Substitutions in a minibinder against Paenibacillus ADP-ribose pyrophosphatase

The target was ADP-ribose pyrophosphatase from Paenibacillus, possibly a single domain of the protein. Its site combined strands and loops, bearing several histidines, with an acidic stretch of helix. All structures and effects on binding below were computed estimates, not measurements.

Target sequence: MIKEEQPHKYHVLARGVILTDNHLLVAHCIGMDNTFLPGGHVEFHESIRTSLYREINEELGLISEVGPYIGAVEAEHEDEGTYHQEINHIFITKLENADYRKNPESKESHLEFYWIPINEMDRHNLLPQPMRKIIENYINDVEGPFFESTFEEV

Starting binder, an 88-residue helical design and the first running best: SRLVRIFAEFFSEESAERLAEKAYELIEKLRENGMDDQAEEIEEAMDALEPGNRAQVKALLRLAFKYAEELGDEEFVLIFAFFLYFLQ

Substituted residues always belonged to the binder, and the partners they touched to the target.

1. F11R+R54Q+L84Y. Phe11 had grazed target Lys9 and Asp79, Arg54 had hydrogen-bonded to His41 and paired with Glu43, and Leu84 had rested against His110. The predicted effect, relative to the running best, was a large reduction in binding. The mutant could not be placed reliably on the target. Losing the Arg54 salt bridge was a plausible cause, but no substitution was isolated.

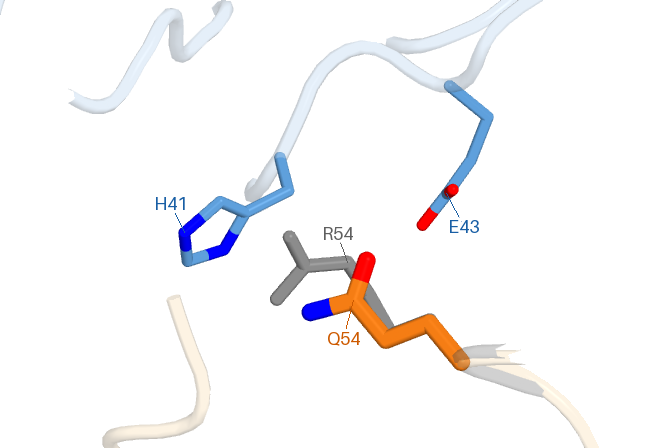
R54Q overlaid on the earlier design's pose near target His41 and Glu43, with the old side chain gray, the new one orange and target residues blue. In every panel, a dashed line is a polar contact in that particular model; some don't hold up in repeat predictions, and the text doesn't count them.

2. E9Q. Glu9, in the first helix, had only brushed target Lys9. When E9Q was introduced, predicted binding was essentially unchanged. Gln9 kept the same faint contact, suggesting that the charge here mattered little.

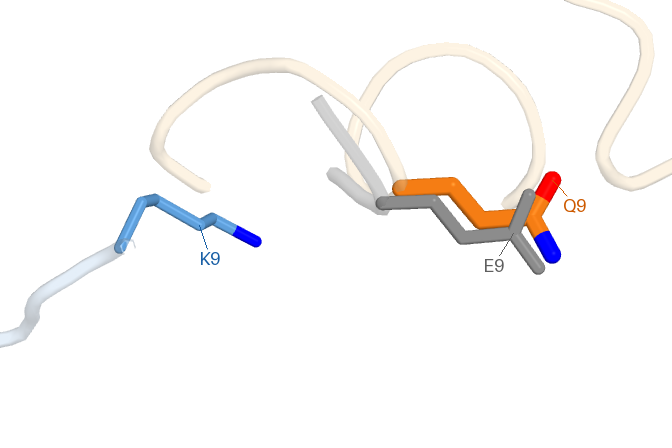
E9Q beside target Lys9.

3. L3A+E9G+L78D. Leu3 had made no lasting contact, Glu9 had brushed Lys9, and Leu78 in the fifth helix had leaned on Ile30. Next to the running best, this mutant was predicted to bind worse. Asp78 hardly reached Ile30. A carboxylate probably suited that hydrophobic partner poorly, although Gly9 could also have loosened the first helix.

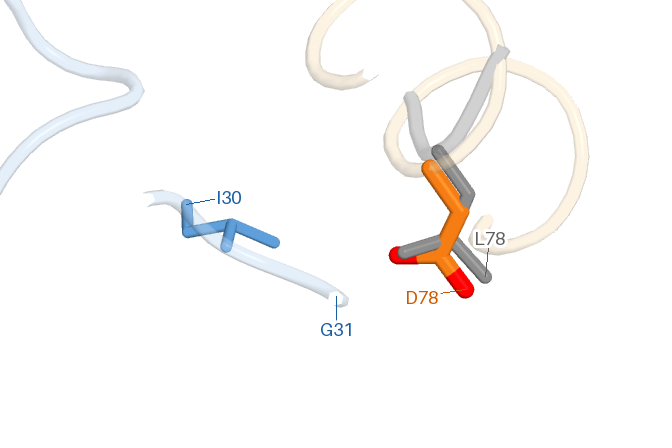
L78D near target Ile30 and Gly31.

4. A64F. Ala64, in the fourth helix, had no steady partner on the target. According to the model, A64F left binding about the same. Phe64 found no partner either, so its extra bulk apparently added nothing to the interface.

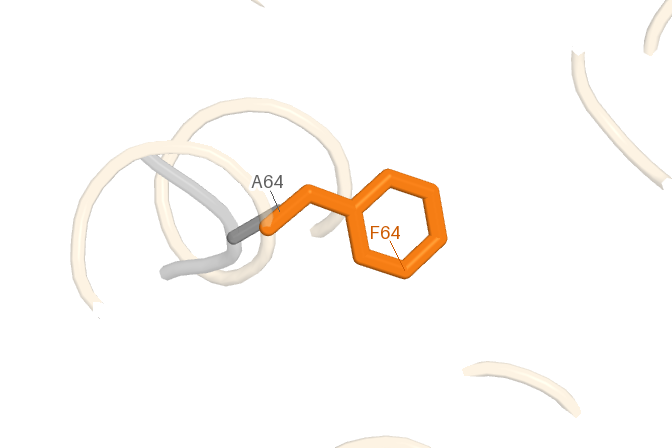
A64F, with no target residue close enough to draw.

5. S12Q+R54K+Q88R. Ser12 had touched Thr82, Arg54 had engaged His41 and Glu43, and the terminal Gln88 had hydrogen-bonded to Glu59 and, through its backbone, His41. With these substitutions, recognition of the target was expected to deteriorate. Gln12 additionally reached Lys9 and His84, but Lys54 kept only Glu43. Arg88 retained the backbone bonds, lost Glu59 and approached target Arg15. Charge repulsion there, or the shorter side chain at 54, may have been responsible.

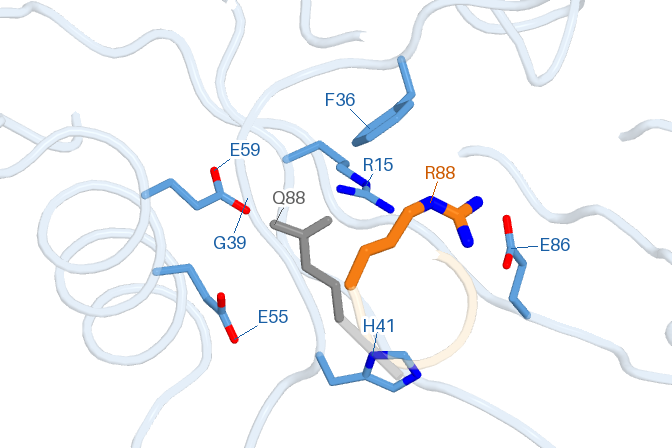
Q88R among target residues including Arg15, Phe36, His41 and Glu59.

6. E9Q+S12E+E13P. Glu9 had brushed Lys9, Ser12 in the first loop had touched Thr82, and Glu13 had lacked a steady partner. The computed effect was improved binding, and this mutant became the running best. Glu12 hydrogen-bonded to His8 and the backbone of Lys9, while Pro13 settled against Gln6. The gain probably came from this hold on the target's N-terminal segment, since E9Q alone had been neutral. Proline may also have steadied the start of the second helix.

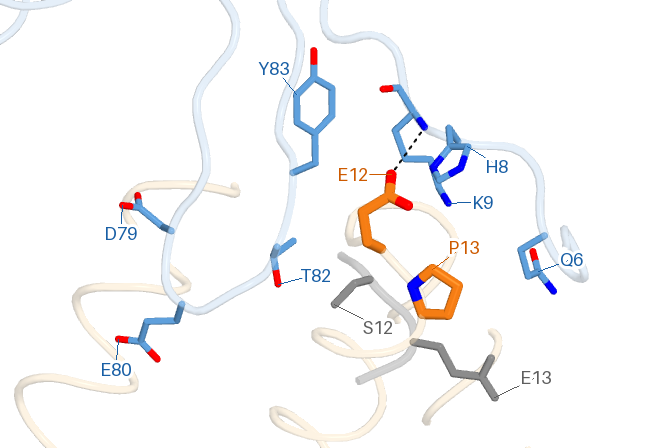
S12E and E13P near target Gln6, His8, Lys9 and Thr82.

7. P13R+R54K+F65H. Pro13 had rested on Gln6, Arg54 on His41 and Glu43, and Phe65 on Ile30, Ser109 and His110. When these were introduced, predicted binding was greatly weakened. Arg13 found no lasting partner, Lys54 again lost His41, and His65 hydrogen-bonded to Ser109 but left Ile30. Binder Glu12 also lost its bond to His8. The new polar contact apparently could not offset the lost packing.

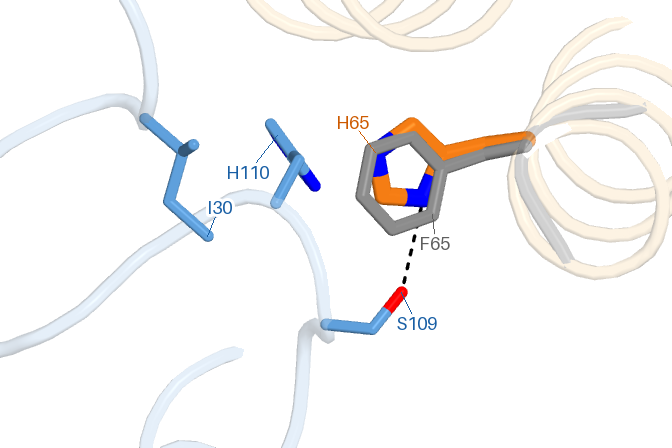
F65H near target Ile30, Ser109 and His110.

8. E12S+E14K+F82R. Glu12 had held His8 and the Lys9 backbone, Glu14 had been free of the target, and Phe82 had lain against Met32 and Asp79. Next to the running best, the mutant was predicted to bind about equally well. Ser12 fell back to Thr82, Lys14 grazed Glu80, and Arg82 formed a salt bridge with Asp79. A loss at 12 and a gain at 82 may have cancelled.

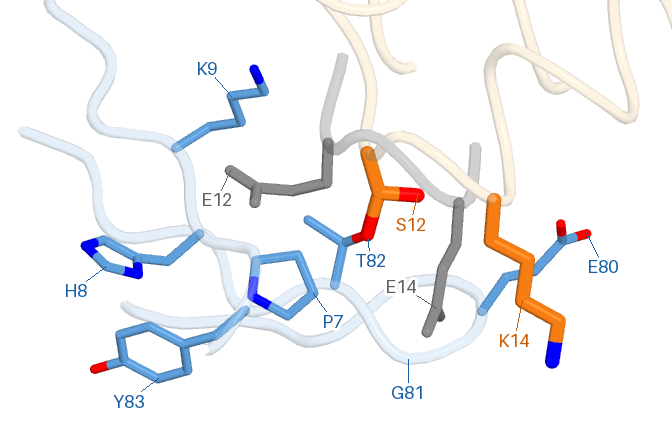
E12S and E14K near target His8, Lys9, Glu80 and Thr82.

9. F82R. Phe82, in the fifth helix, had contacted Met32 and Asp79. According to the model, F82R alone increased binding, and it was carried forward. Arg82 still touched Met32 and formed salt bridges with Asp79 and Glu80. A long cationic side chain presumably suited this acidic patch better than an aromatic ring, which supported the cancellation proposed for mutant 8.

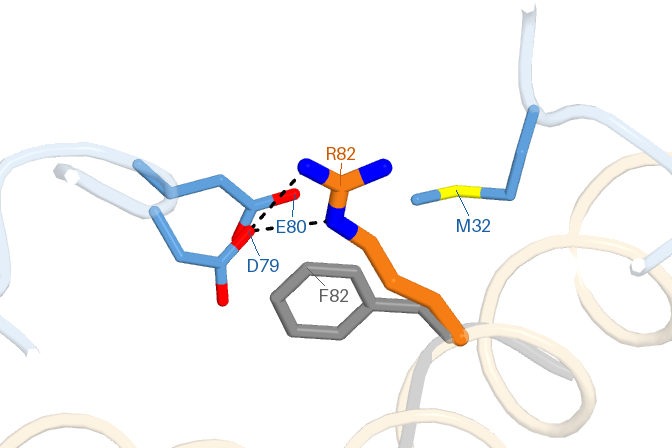
F82R beside target Met32, Asp79 and Glu80.

10. F11L. Phe11, in the first loop, had made only glancing contact with Lys9. With F11L, recognition was expected to continue largely unaltered. Leu11 touched Lys9 just as lightly, so the ring seemed dispensable.

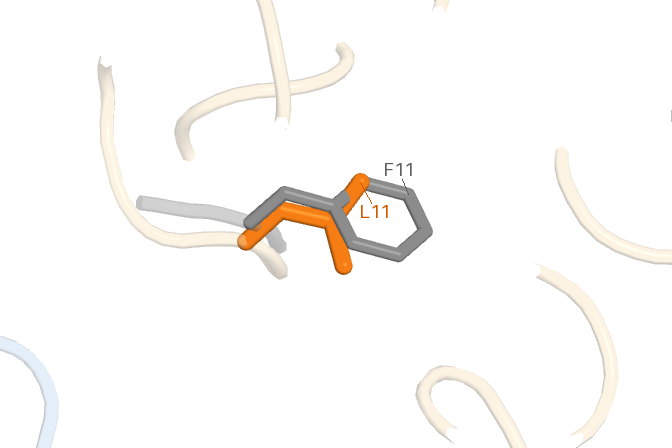
F11L, with no target residue within drawing distance.

11. S15N+R62N+R82I. Ser15 had grazed Thr82, Arg62 had paired with Glu108, and Arg82 had paired with Asp79 and Glu80 beside Met32. The predicted effect, relative to the running best, was reduced binding. Asn15 gained a hydrogen bond to Thr82, but Asn62 only brushed His110 and Ile82 kept only Met32. Binder Lys58 took up Glu108, yet removing the arginines from this acidic surface probably cost more.

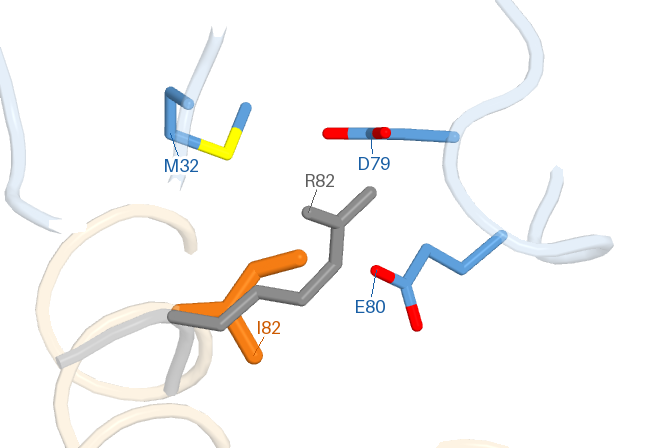
R82I near target Met32, Asp79 and Glu80.

12. F86L. Phe86, near the binder's C-terminus, had rested against His77 and Asp79. When F86L was introduced, modelled binding stayed essentially the same. Leu86 kept Asp79 and exchanged His77 for His84, suggesting that either hydrophobic side chain could fill this space.

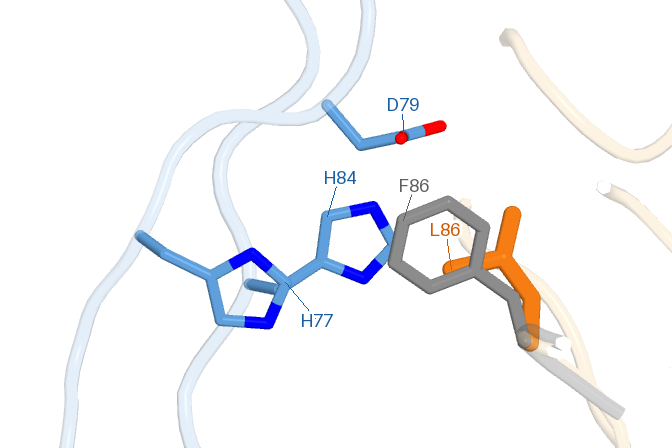
F86L near target His77, Asp79 and His84.

13. F11L+A59E+L61G. Phe11 had grazed Lys9, while Ala59 and Leu61 in the fourth helix had no steady target contacts. Next to the running best, this mutant was predicted to bind better, and it took over that role. Leu11 made a backbone hydrogen bond to Lys9, binder Glu12 reached target His11, and binder Pro13 added Pro7 and His8. Positions 59 and 61 still had no partners. Because F11L alone had been neutral, they may have helped the loop seat indirectly, though the contacts did not show how.

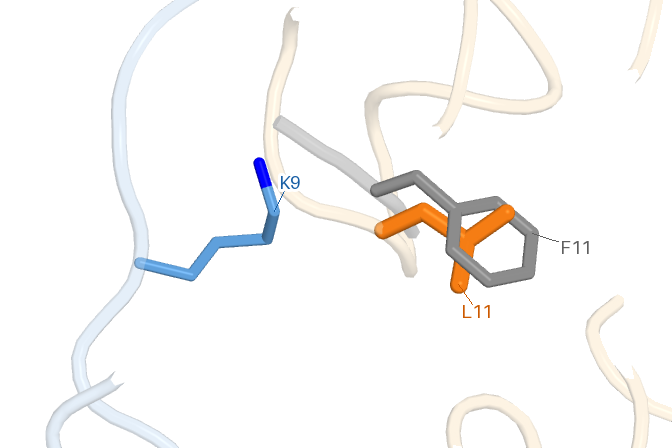
F11L beside target Lys9.

14. L87W. Leu87, at the end of the fifth helix, had lightly touched His41. According to the model, L87W sharply decreased binding. Trp87 made a backbone hydrogen bond to His41, but binder Glu12 lost its bonds to His8 and the Lys9 backbone. The large indole may have shifted the binder and disturbed that loop.

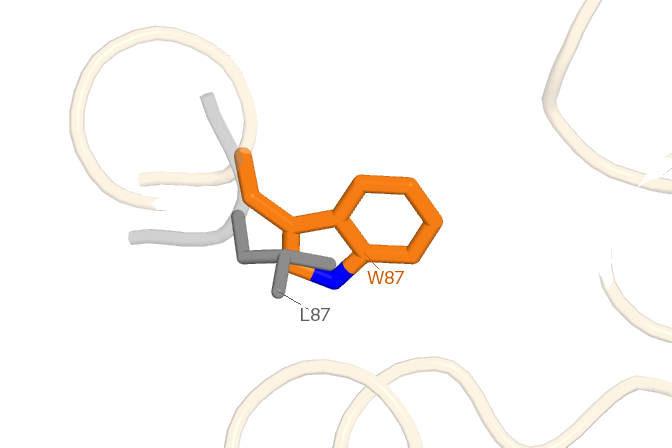
L87W, with no target residue near enough to show.

15. S15N+L78N+L84N. Ser15 had grazed Thr82, Leu78 had leaned on Ile30, and Leu84 on His110. With these substitutions, recognition was expected to worsen. Asn84 kept His110, but Asn15 only skimmed Thr82 and His84, and Asn78 only skimmed Ile30 and Gly31. The binder's first loop also lost bonds to His8 and Lys9. As in mutant 3, a polar residue at 78 seemed a poor match for Ile30, though neither mutant isolated it.

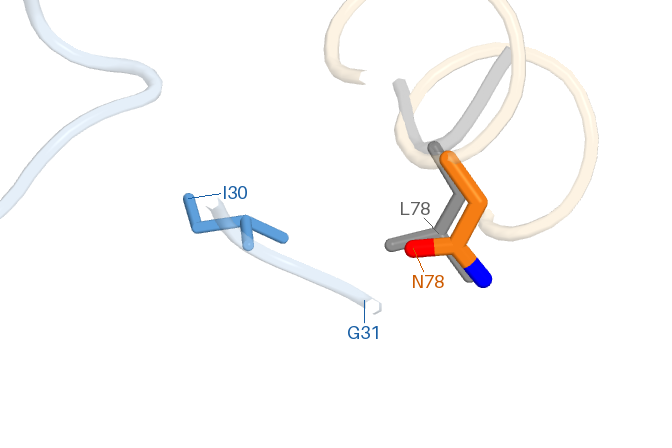
L78N near target Ile30 and Gly31.

16. L11Q+E17K+A81V. Leu11 had bonded to Lys9 through its backbone, Glu17 had brushed Lys3, and Ala81 had lain lightly against Cys29, Ile30 and His110. The computed effect was a large reduction in binding. Gln11 lost the backbone bond, Lys17 had no partner, and Val81 kept the same light contacts. Binder Glu12 lost target His11, and binder Pro13 lost Pro7 and His8. Loosening of that loop probably contributed, but the responsible substitution remained unclear.

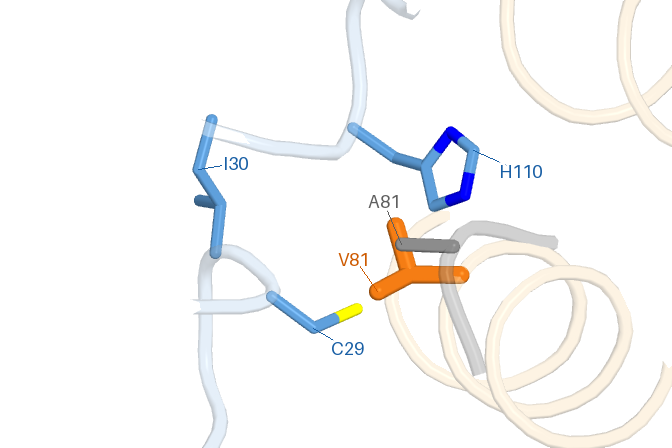
A81V near target Cys29, Ile30 and His110.

17. E12S. Glu12 had hydrogen-bonded to His8, His11 and the Lys9 backbone while touching Thr82. When E12S was introduced alone, predicted binding weakened. Ser12 engaged only Thr82, and binder Ala8 and Pro13 both lost Gln6. Serine was presumably too short to reach the histidines, which supported a direct role for glutamate here.

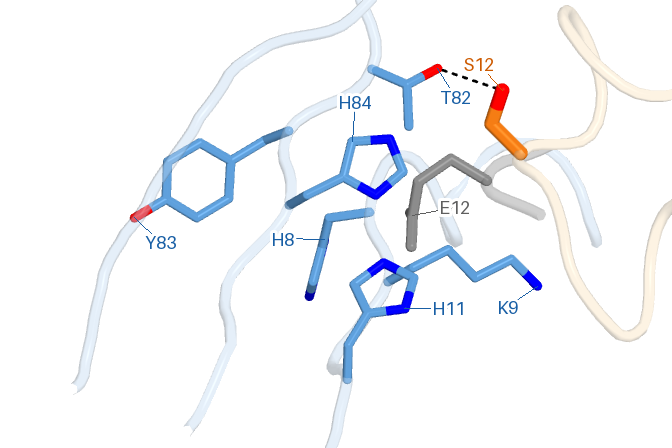
E12S near target His8, Lys9, His11 and Thr82.

18. A8I+K58N+R62K. Ala8 had touched Gln6 and bonded to Lys9 through its backbone. Lys58 had paired with Glu55 and Glu58, despite lying near target Arg54, and Arg62 had paired with Glu108. Next to the running best, this mutant was predicted to bind worse. Ile8 and Lys62 preserved the earlier contacts, whereas Asn58 had none. Losing the positive charge facing the acidic helix was the likeliest cause.

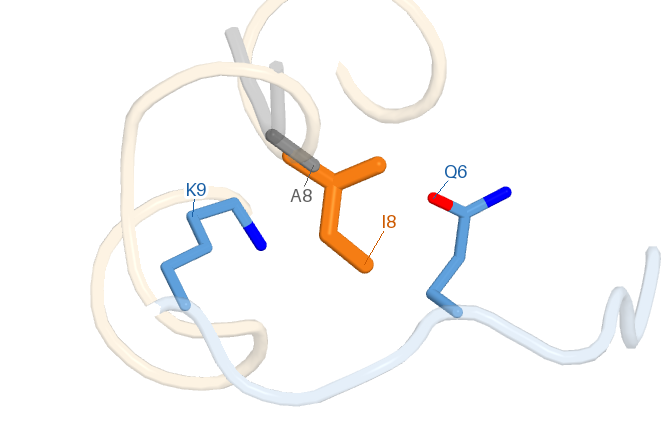
A8I near target Gln6 and Lys9.

The best design overall was mutant 13, predicted to bind far better than the start, with a confidently modelled interface. It carried E9Q+F11L+S12E+E13P+A59E+L61G+F82R.

Final binder sequence: SRLVRIFAQFLEPESAERLAEKAYELIEKLRENGMDDQAEEIEEAMDALEPGNRAQVKELGRLAFKYAEELGDEEFVLIFARFLYFLQ

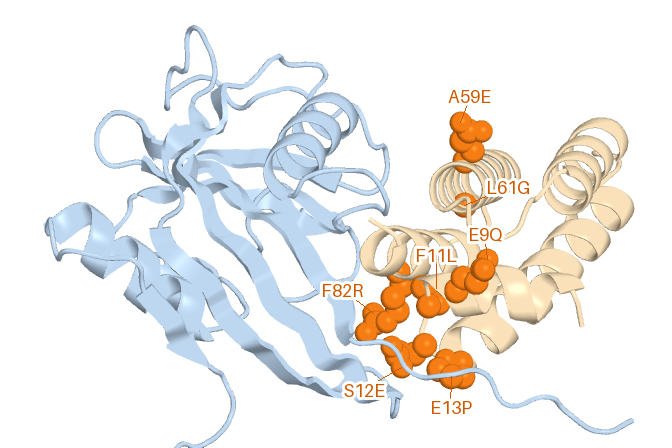
The whole final complex, with the target pale blue, the binder pale orange and side chains that differ from the start as orange spheres.

The predictions favored a binder that held the target's N-terminal segment and met its acidic patches with long cationic side chains. The best-supported choices, each tested alone, were glutamate at binder position 12, reaching target His8, His11 and the Lys9 backbone, and arginine at 82, facing Asp79 and Glu80. Binder Pro13 and the backbones of Ala8 and Leu11 completed the hold on the N-terminal segment.

Evidence from combined substitutions favored arginine at 54 for target His41 and Glu43, lysine at 58 for Glu55 and Glu58, and a positive charge at 62 for Glu108. It also favored hydrophobic Phe65 and Leu78 against target Ile30. Binder Leu84 covered His110, the never-substituted Tyr85 lay against Cys29, Met32 and Phe36, and the Gln88 backbone bonded to His41. Position 86 accepted phenylalanine or leucine.

The predictions argued against tryptophan at 87 and serine at 12. Less directly, they argued against polar residues at 78, removal of the interface's positive charges, and arginine at 88 near target Arg15.